An aspartate sits midway along a helix of the target, with hydrophobic side chains to one side of it and glutamates to the other. The target is a response regulator receiver and ANTAR domain protein from Selenomonadales, and the binder is an 86-residue minibinder that faces this site with two helices. Every structure and binding outcome here comes from computation, with nothing measured.

Target sequence: MKTLSILLAEDEILIRADMKEALEEAGHIVCAECDNGKKAIEQAKQMQPELAILDIMMPELNGLETAQMMHELNIPVIMVTANSQAKLIQRAEKVHVYGYIIKPVSEQNLLAAVQIAYARWAEMDCTSNELQKMQAALCAQKTISKARSLIQDRLGISAQEAHRRLSQEAMKRQMTLAALAEKILQQMTCKNK

Starting binder: SLRYVKRIFIRMKASARERRRLIRVLNEYAEHVSRKGGSVKLDFDLSGDTISVDIEISAKSEEDARKIYDALSRYLSSFKERAKNE

The two are predicted to dock like this:
């Protein structure tokens, strides 16, 4: 099973913690936790997650607008919503989401939605522009994965701890995770450490 | 001073995995409340295929205690319903 870097946007801490535990138990990495749409977009630009899970019910979040912005960042989105709102989202047909979950969120439904959404994203037939966007996103994720593995090996720490340290340093330097990863690969490939 | 106290008790059947999930999530929430100046004390009892939890909420204001109580009540109700279906 492929490990995904996932952004969670949910304002209720208990619900967010429950979802995080389910995702991490399945082997995924929750690279960002947000309680509103503004932070979700900021963190998505910074962390470049492979998937975003957004609760449409957050007070300041326009879920459709945030999902559109995530799509522009080449990040597939799963929406978490109340039952009545799920049908409205479905009828819009213009929303660029790859799945939705109706509350209450069960572990089974959460993990299934993640697998299906990412599979759809990965198998999409693309125009040359969409293919170029996907190739750039895959290249960025490969660079991040290589830097994470190198840090794991050099420091003897877990994948999750390596990712946490990379994310913290990228935030400190106000640069993308991919850019930091590239710098690390250049430095550590040239050095004996 | 943490003068405002509320209590929640809940008992449910749950798989070993579901019980671990509940314990981890509630402990994370208790740490969050502690960092904000309140208190959530948790007393778990694991017996056979059941888990019970006795929760004592303490806060500096009635509003804070009520917010914590409401959040825990909503989460626990949702968790119990999911555990019945699984």
């Amino acid at each position: 099973m492929k490990t995904l870097s996932i952004l969670l946007a949910e304002d209720e801490i208990l619900i967010r913690a429950d979802m995080k535990e389910a995702l991490e138990e399945a082997g995924h990495i929750v690279c960002a936790e947000c309680d509103n749409g503004k932070k979700a977009i900021e963190q998505a630009k910074q962390m470049q997650p492979e998937l975003a899970i957004l609760d449409i019910m957050m007070p300041e979040l326009n879920g459709l607008e945030t999902a559109q912005m995530m799509h522009e960042l080449n990040i597939p989105v799963i929406m978490v919503t109340a039952n009545s709102q799920a049908k409205l989202i479905q009828r819009a047909e213009k929303v660029h989401v790859y799945g939705y979950i109706i509350k209450p969120v069960s572990e089974q439904n959460l993990l299934a939605a993640v697998q299906i959404a990412y599979a759809r994203w990965a198998e999409m037939d693309c125009t040359s522009n969409e293919l170029q966007k996907m190739q750039a996103a895959l290249c960025a994720q490969k660079t991040i994965s290589k830097a994470r593995s190198l840090i794991q090996d050099r420091l003897g720490i877990s994948a999750q701890e390596a990712h946490r340290r990379l994310s913290q340093e990228a935030m400190k330097r106000q640069m993308t995770l991919a850019a930091l990863a590239e710098k690390i690969l250049q430095q550590m490939t040239c050095k004996n450490k | 001073s943490l003068r405002y106290v509320k209590r929640i008790f809940i008992r449910m059947k749950a798989s070993a995995r579901e019980r671990r999930r509940l314990i981890r999530v509630l402990n994370e929430y208790a740490e969050h409340v502690s960092r904000k100046g309140g208190s959530v004390k948790l007393d778990f009892d694991l017996s056979g295929d059941t888990i019970s939890v006795d929760i004592e909420i303490s806060a500096k204001s009635e509003e804070d205690a009520r917010k914590i109580y409401d959040a825990l009540s909503r989460y626990l109700s949702s968790f119990k319903e999911r555990a019945k279906n699984e």

That aspartate is the target's D18. Each variant makes a mutation in the working design, the best binder so far.

## D43E in the second strand

Would D43E be a step backward for this binder? No, the prediction is more like standing still. Neither acid makes steady contact with the target. Elsewhere, a salt bridge between binder R74 and target E12 disappears at no apparent cost. The working design keeps D43.

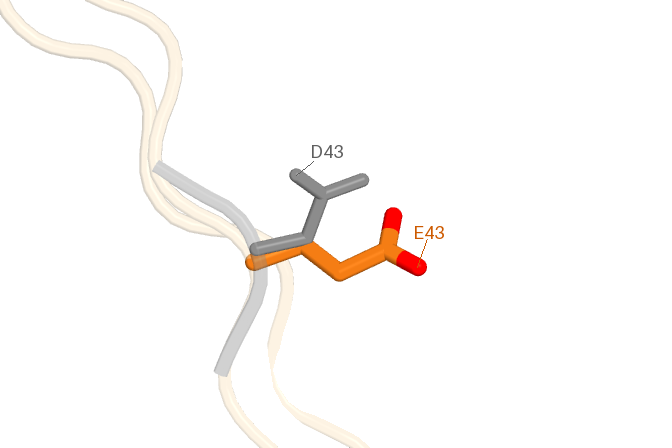
D43E has no target residue near enough to draw; close-ups show the old side chain in gray, the new one in orange and any target residues in blue. The close-ups each come from a single predicted structure, whose polar contacts are dashed; only those that persist from model to model count as bonds in the text.

## Y75V in the second helix

What's the verdict on Y75V? Unfavourable, with far weaker predicted binding. The tyrosine lies against target L14 and D18 and hydrogen-bonds to D18. Valine has neither the reach nor the hydroxyl, which may explain the loss, but the variant cannot be placed reliably on the target, so its contacts are unknown. Y75 stays.

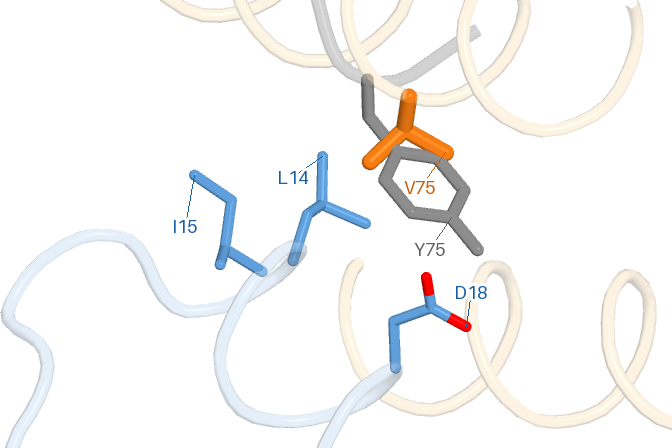
Y75V is shown with target L14, I15 and D18.

## R82W in the second helix

Would you expect R82W to loosen this binder's hold on the target? Yes, the modelled hold loosens. Arginine forms a salt bridge with target D18, hydrogen-bonds to the backbone of V105 and touches S106. Tryptophan rests against target P104, V105 and S106 but gives up the polar bonds, while binder R21 loses touch with target A22 and E25. The added packing seems a poor trade, and R82 stays.

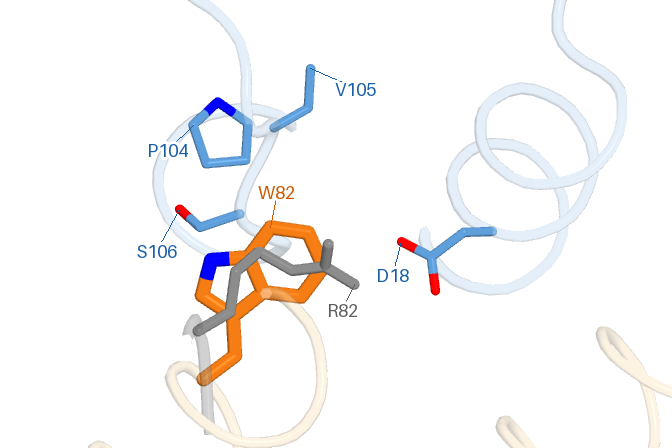
R82W is shown with target D18, P104, V105 and S106.

## Y29I in the first helix

Does Y29I make this a weaker binder? Yes, far weaker in the prediction. The tyrosine covers target I13 and L14, the hydrophobic end of the site. With isoleucine, no trustworthy bound arrangement emerges. Perhaps a short, branched side chain cannot cover this patch as a broad ring does. Y29 is retained.

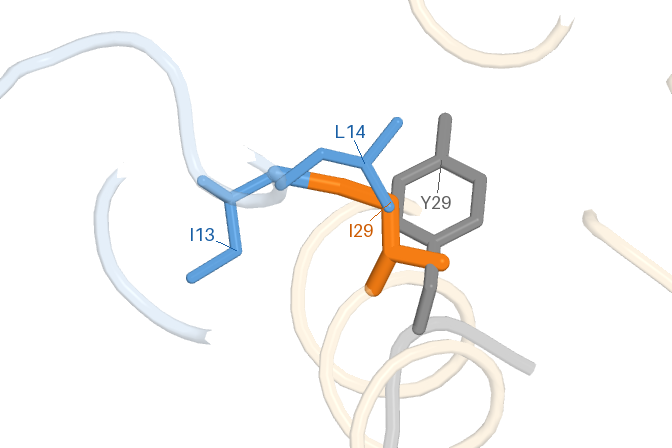
Y29I is shown with target I13 and L14.

## Y75L in the second helix

Should Y75L be avoided? Yes, predicted binding drops sharply. Leucine reaches farther than valine, yet the binder's placement is again too uncertain to read. Both results suggest that hydrophobicity alone cannot replace the tyrosine against target L14 and D18, though they do not separate the value of its ring from that of its hydroxyl. Y75 stays.

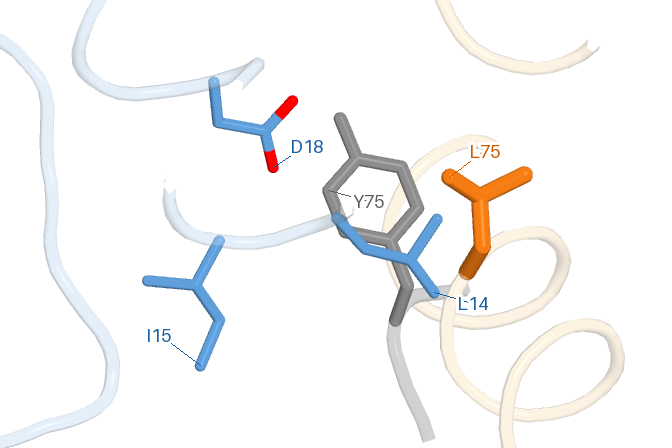
Y75L is shown with target L14, I15 and D18.

## E28V in the first helix

Does E28V give tighter, looser or the same binding? Tighter, as computed. The binder's glutamate sits close to target E21 and E33, which share its negative charge. Valine removes that charge and settles against target A17. Relief from repulsion and the new nonpolar contact probably both help. E28V enters the working design.

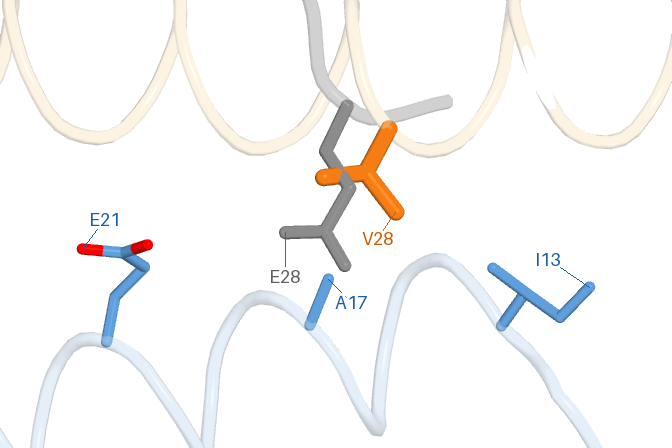
E28V is shown with target I13, A17 and E21.

## F9Y in the first strand

Would F9Y set this binder back? No, predicted binding stays about where it is. The mutation adds a hydroxyl to a ring that has no lasting contact with the target before or after. The working design keeps F9.

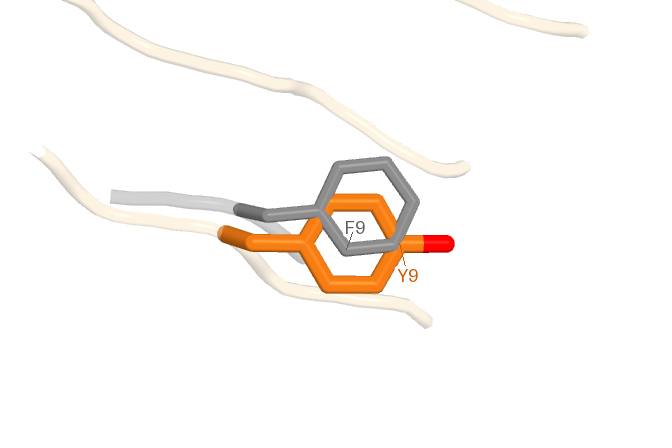
F9Y is shown with no target residue close enough to draw.

## R24K in the first helix

What's the verdict on R24K? Neutral, with modelled binding essentially unchanged. Like arginine, lysine lies against target E21 and forms a salt bridge with it. Either long, positive side chain appears able to do this job. With no clear gain, R24 stays.

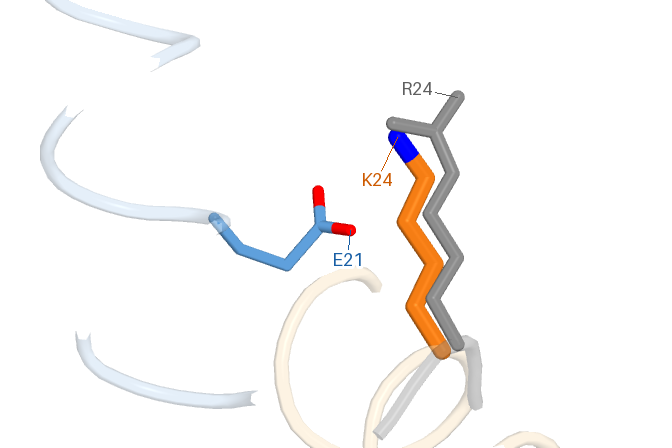
R24K is shown with target E21.

## R24F in the first helix

Would you expect R24F to loosen the binder's hold? Yes, the predicted hold loosens greatly. Phenylalanine still touches target E21 but cannot form the salt bridge, and binder Y75 also loses its hydrogen bond to target D18. Set beside the lysine result, this suggests that the position needs positive charge more than bulk. R24 is retained.

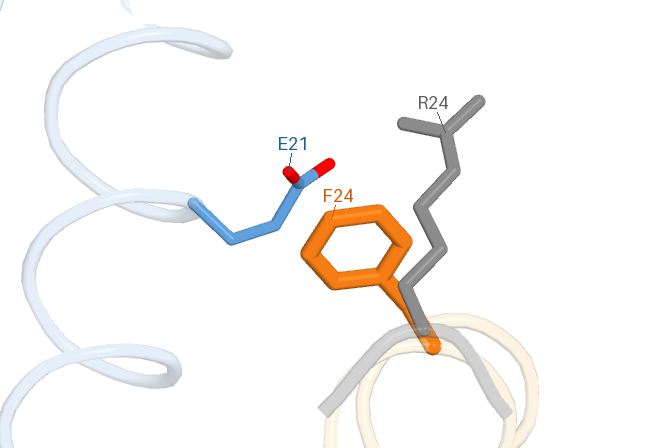
R24F is shown with target E21.

## E18M in the first helix

Does E18M make this a weaker binder? No, it is predicted to be a stronger one. Neither glutamate nor methionine at binder position 18 touches the target steadily, so the contacts do not explain the gain. One possibility is that shedding a negative charge helps against an acidic site. E18M joins E28V in the working design.

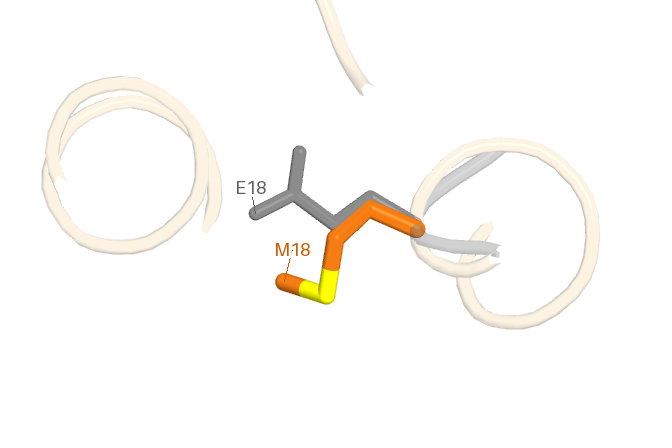
E18M is shown with no target residue close enough to draw.

## I10V in the first strand

Should I10V be avoided? Not necessarily; it is computed to be neutral. Valine is a carbon smaller than isoleucine, with similar branching, and neither engages the target consistently. The working design keeps I10.

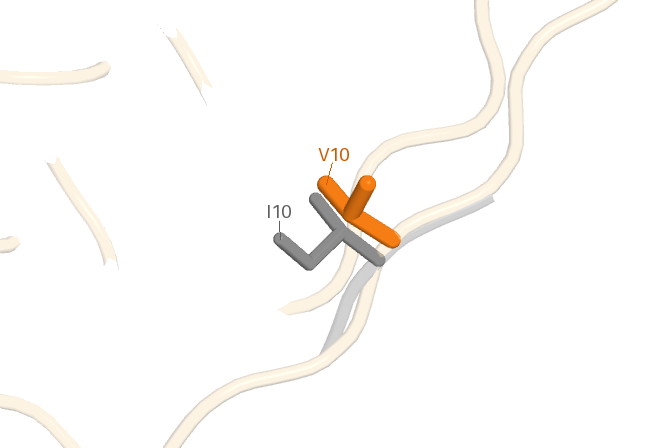
I10V is shown with no target residue in drawing range.

## L72T in the second helix

Is binding tighter, looser or the same with L72T? About the same, in the prediction. Leucine presses against target L14, whereas the smaller, more polar threonine only grazes it. This contact seems dispensable, perhaps because binder V25, Y29 and Y75 also cover that target leucine. L72 stays.

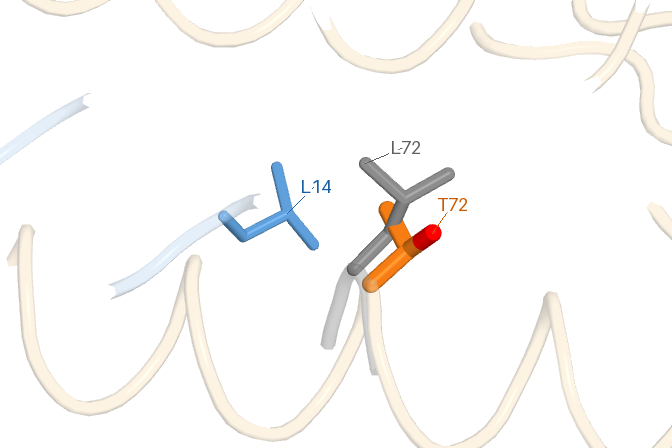
L72T is shown with target L14.

## D49N in a loop

Would D49N be a step backward? No, modelled binding holds roughly level. Neither aspartate nor asparagine makes a steady target contact from this loop. Removing a negative charge therefore does not seem to help everywhere on the binder. D49 is retained.

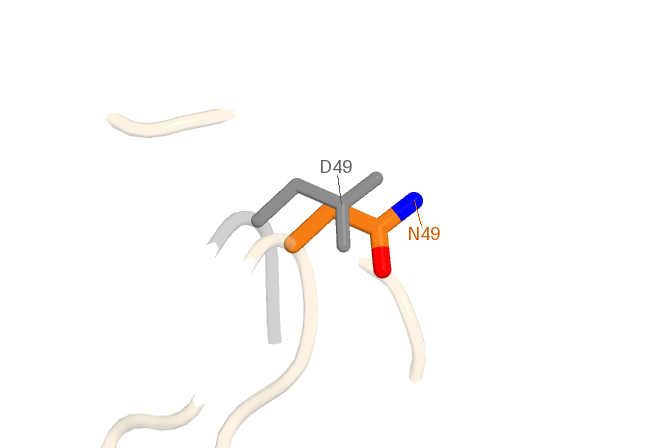
D49N is shown with no target residue close enough to draw.

## R21L in the first helix

What's the verdict on R21L? Unfavourable, with weaker binding expected. The binder's arginine forms salt bridges with target D18, E25 and E107 and lies along D18, E21 and A22. Leucine keeps only the packing against target D18 and E21. Elsewhere, binder R74 regains its bridge to target E12, while binder E86 comes near the like-charged target E107. Lost charge pairing is the likeliest cause of the drop, and R21 stays.

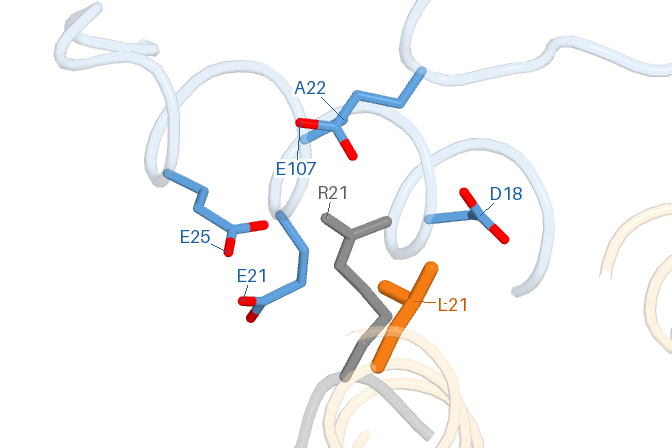
R21L is shown with target D18, E21, A22, E25 and E107.

## A71S in the second helix

Would you expect A71S to loosen the hold on the target? No, the computed hold is much the same. Alanine only brushes target L14, and so does serine, so the added hydroxyl probably has little to disturb. The working design keeps A71.

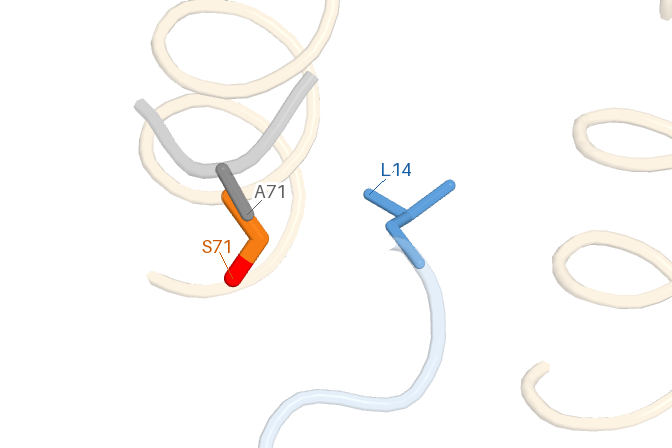
A71S is shown with target L14.

## H32F in the first helix

Does H32F weaken this binder? No, predicted binding is about unchanged. Histidine and phenylalanine both rest on target I13, and the more hydrophobic ring brings no evident advantage. H32 stays.

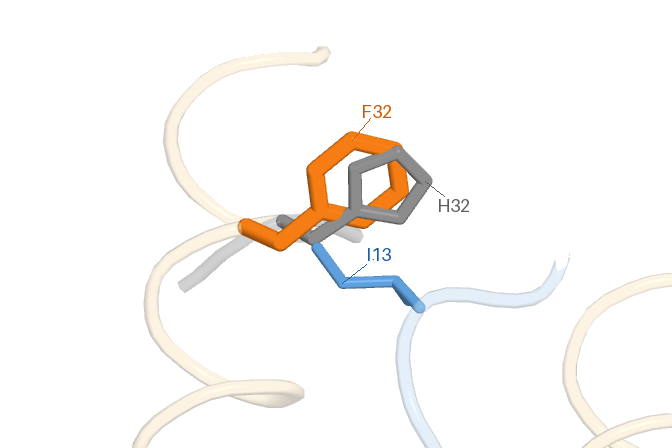
H32F is shown with target I13.

## L42I in the second strand

Should L42I be avoided? Not necessarily; the prediction is neutral. The mutation moves a branch in a side chain that has no stable contact with the target in either form. L42 is retained.

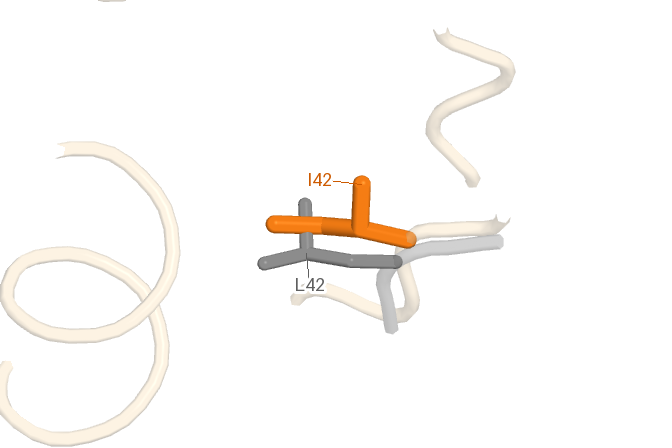
L42I is shown with no target residue in drawing range.

## The resulting design

The best design overall is E28V+E18M, which is predicted to bind far better than the starting binder, with a confidently modelled interface.

Final binder: SLRYVKRIFIRMKASARMRRRLIRVLNVYAEHVSRKGGSVKLDFDLSGDTISVDIEISAKSEEDARKIYDALSRYLSSFKERAKNE

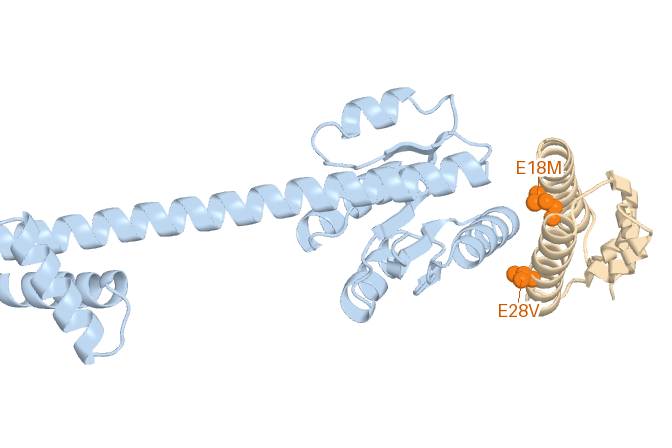
The whole final complex shows the target in pale blue and the binder in pale orange, with the changed side chains, M18 and V28, as orange spheres.

## What this target wants

The predictions favor positive charge facing the target's acids. Binder R21 pairs with target D18, E25 and E107, binder R82 with target D18, and arginine or lysine at binder position 24 with target E21. Binder R17 also bridges to target E25 and E107, though no variant tests it.

At the hydrophobic end, they favor tyrosine at binder position 29, over target I13 and L14, and at position 75, where it covers target L14 and hydrogen-bonds to D18. Valine suits binder position 28, beside target A17, and the untested binder V25 sits against target L14, A17 and D18. Methionine is preferred to glutamate at binder position 18, for reasons the contacts leave open. Binder positions 32, 71 and 72, and the strand and loop positions sampled, tolerate the mutations tried.

For the best predicted binding, avoid trading the binder's interface tyrosines for smaller aliphatic side chains, replacing its salt-bridging arginines with hydrophobic ones, or leaving a glutamate at position 28 near the target's own acids.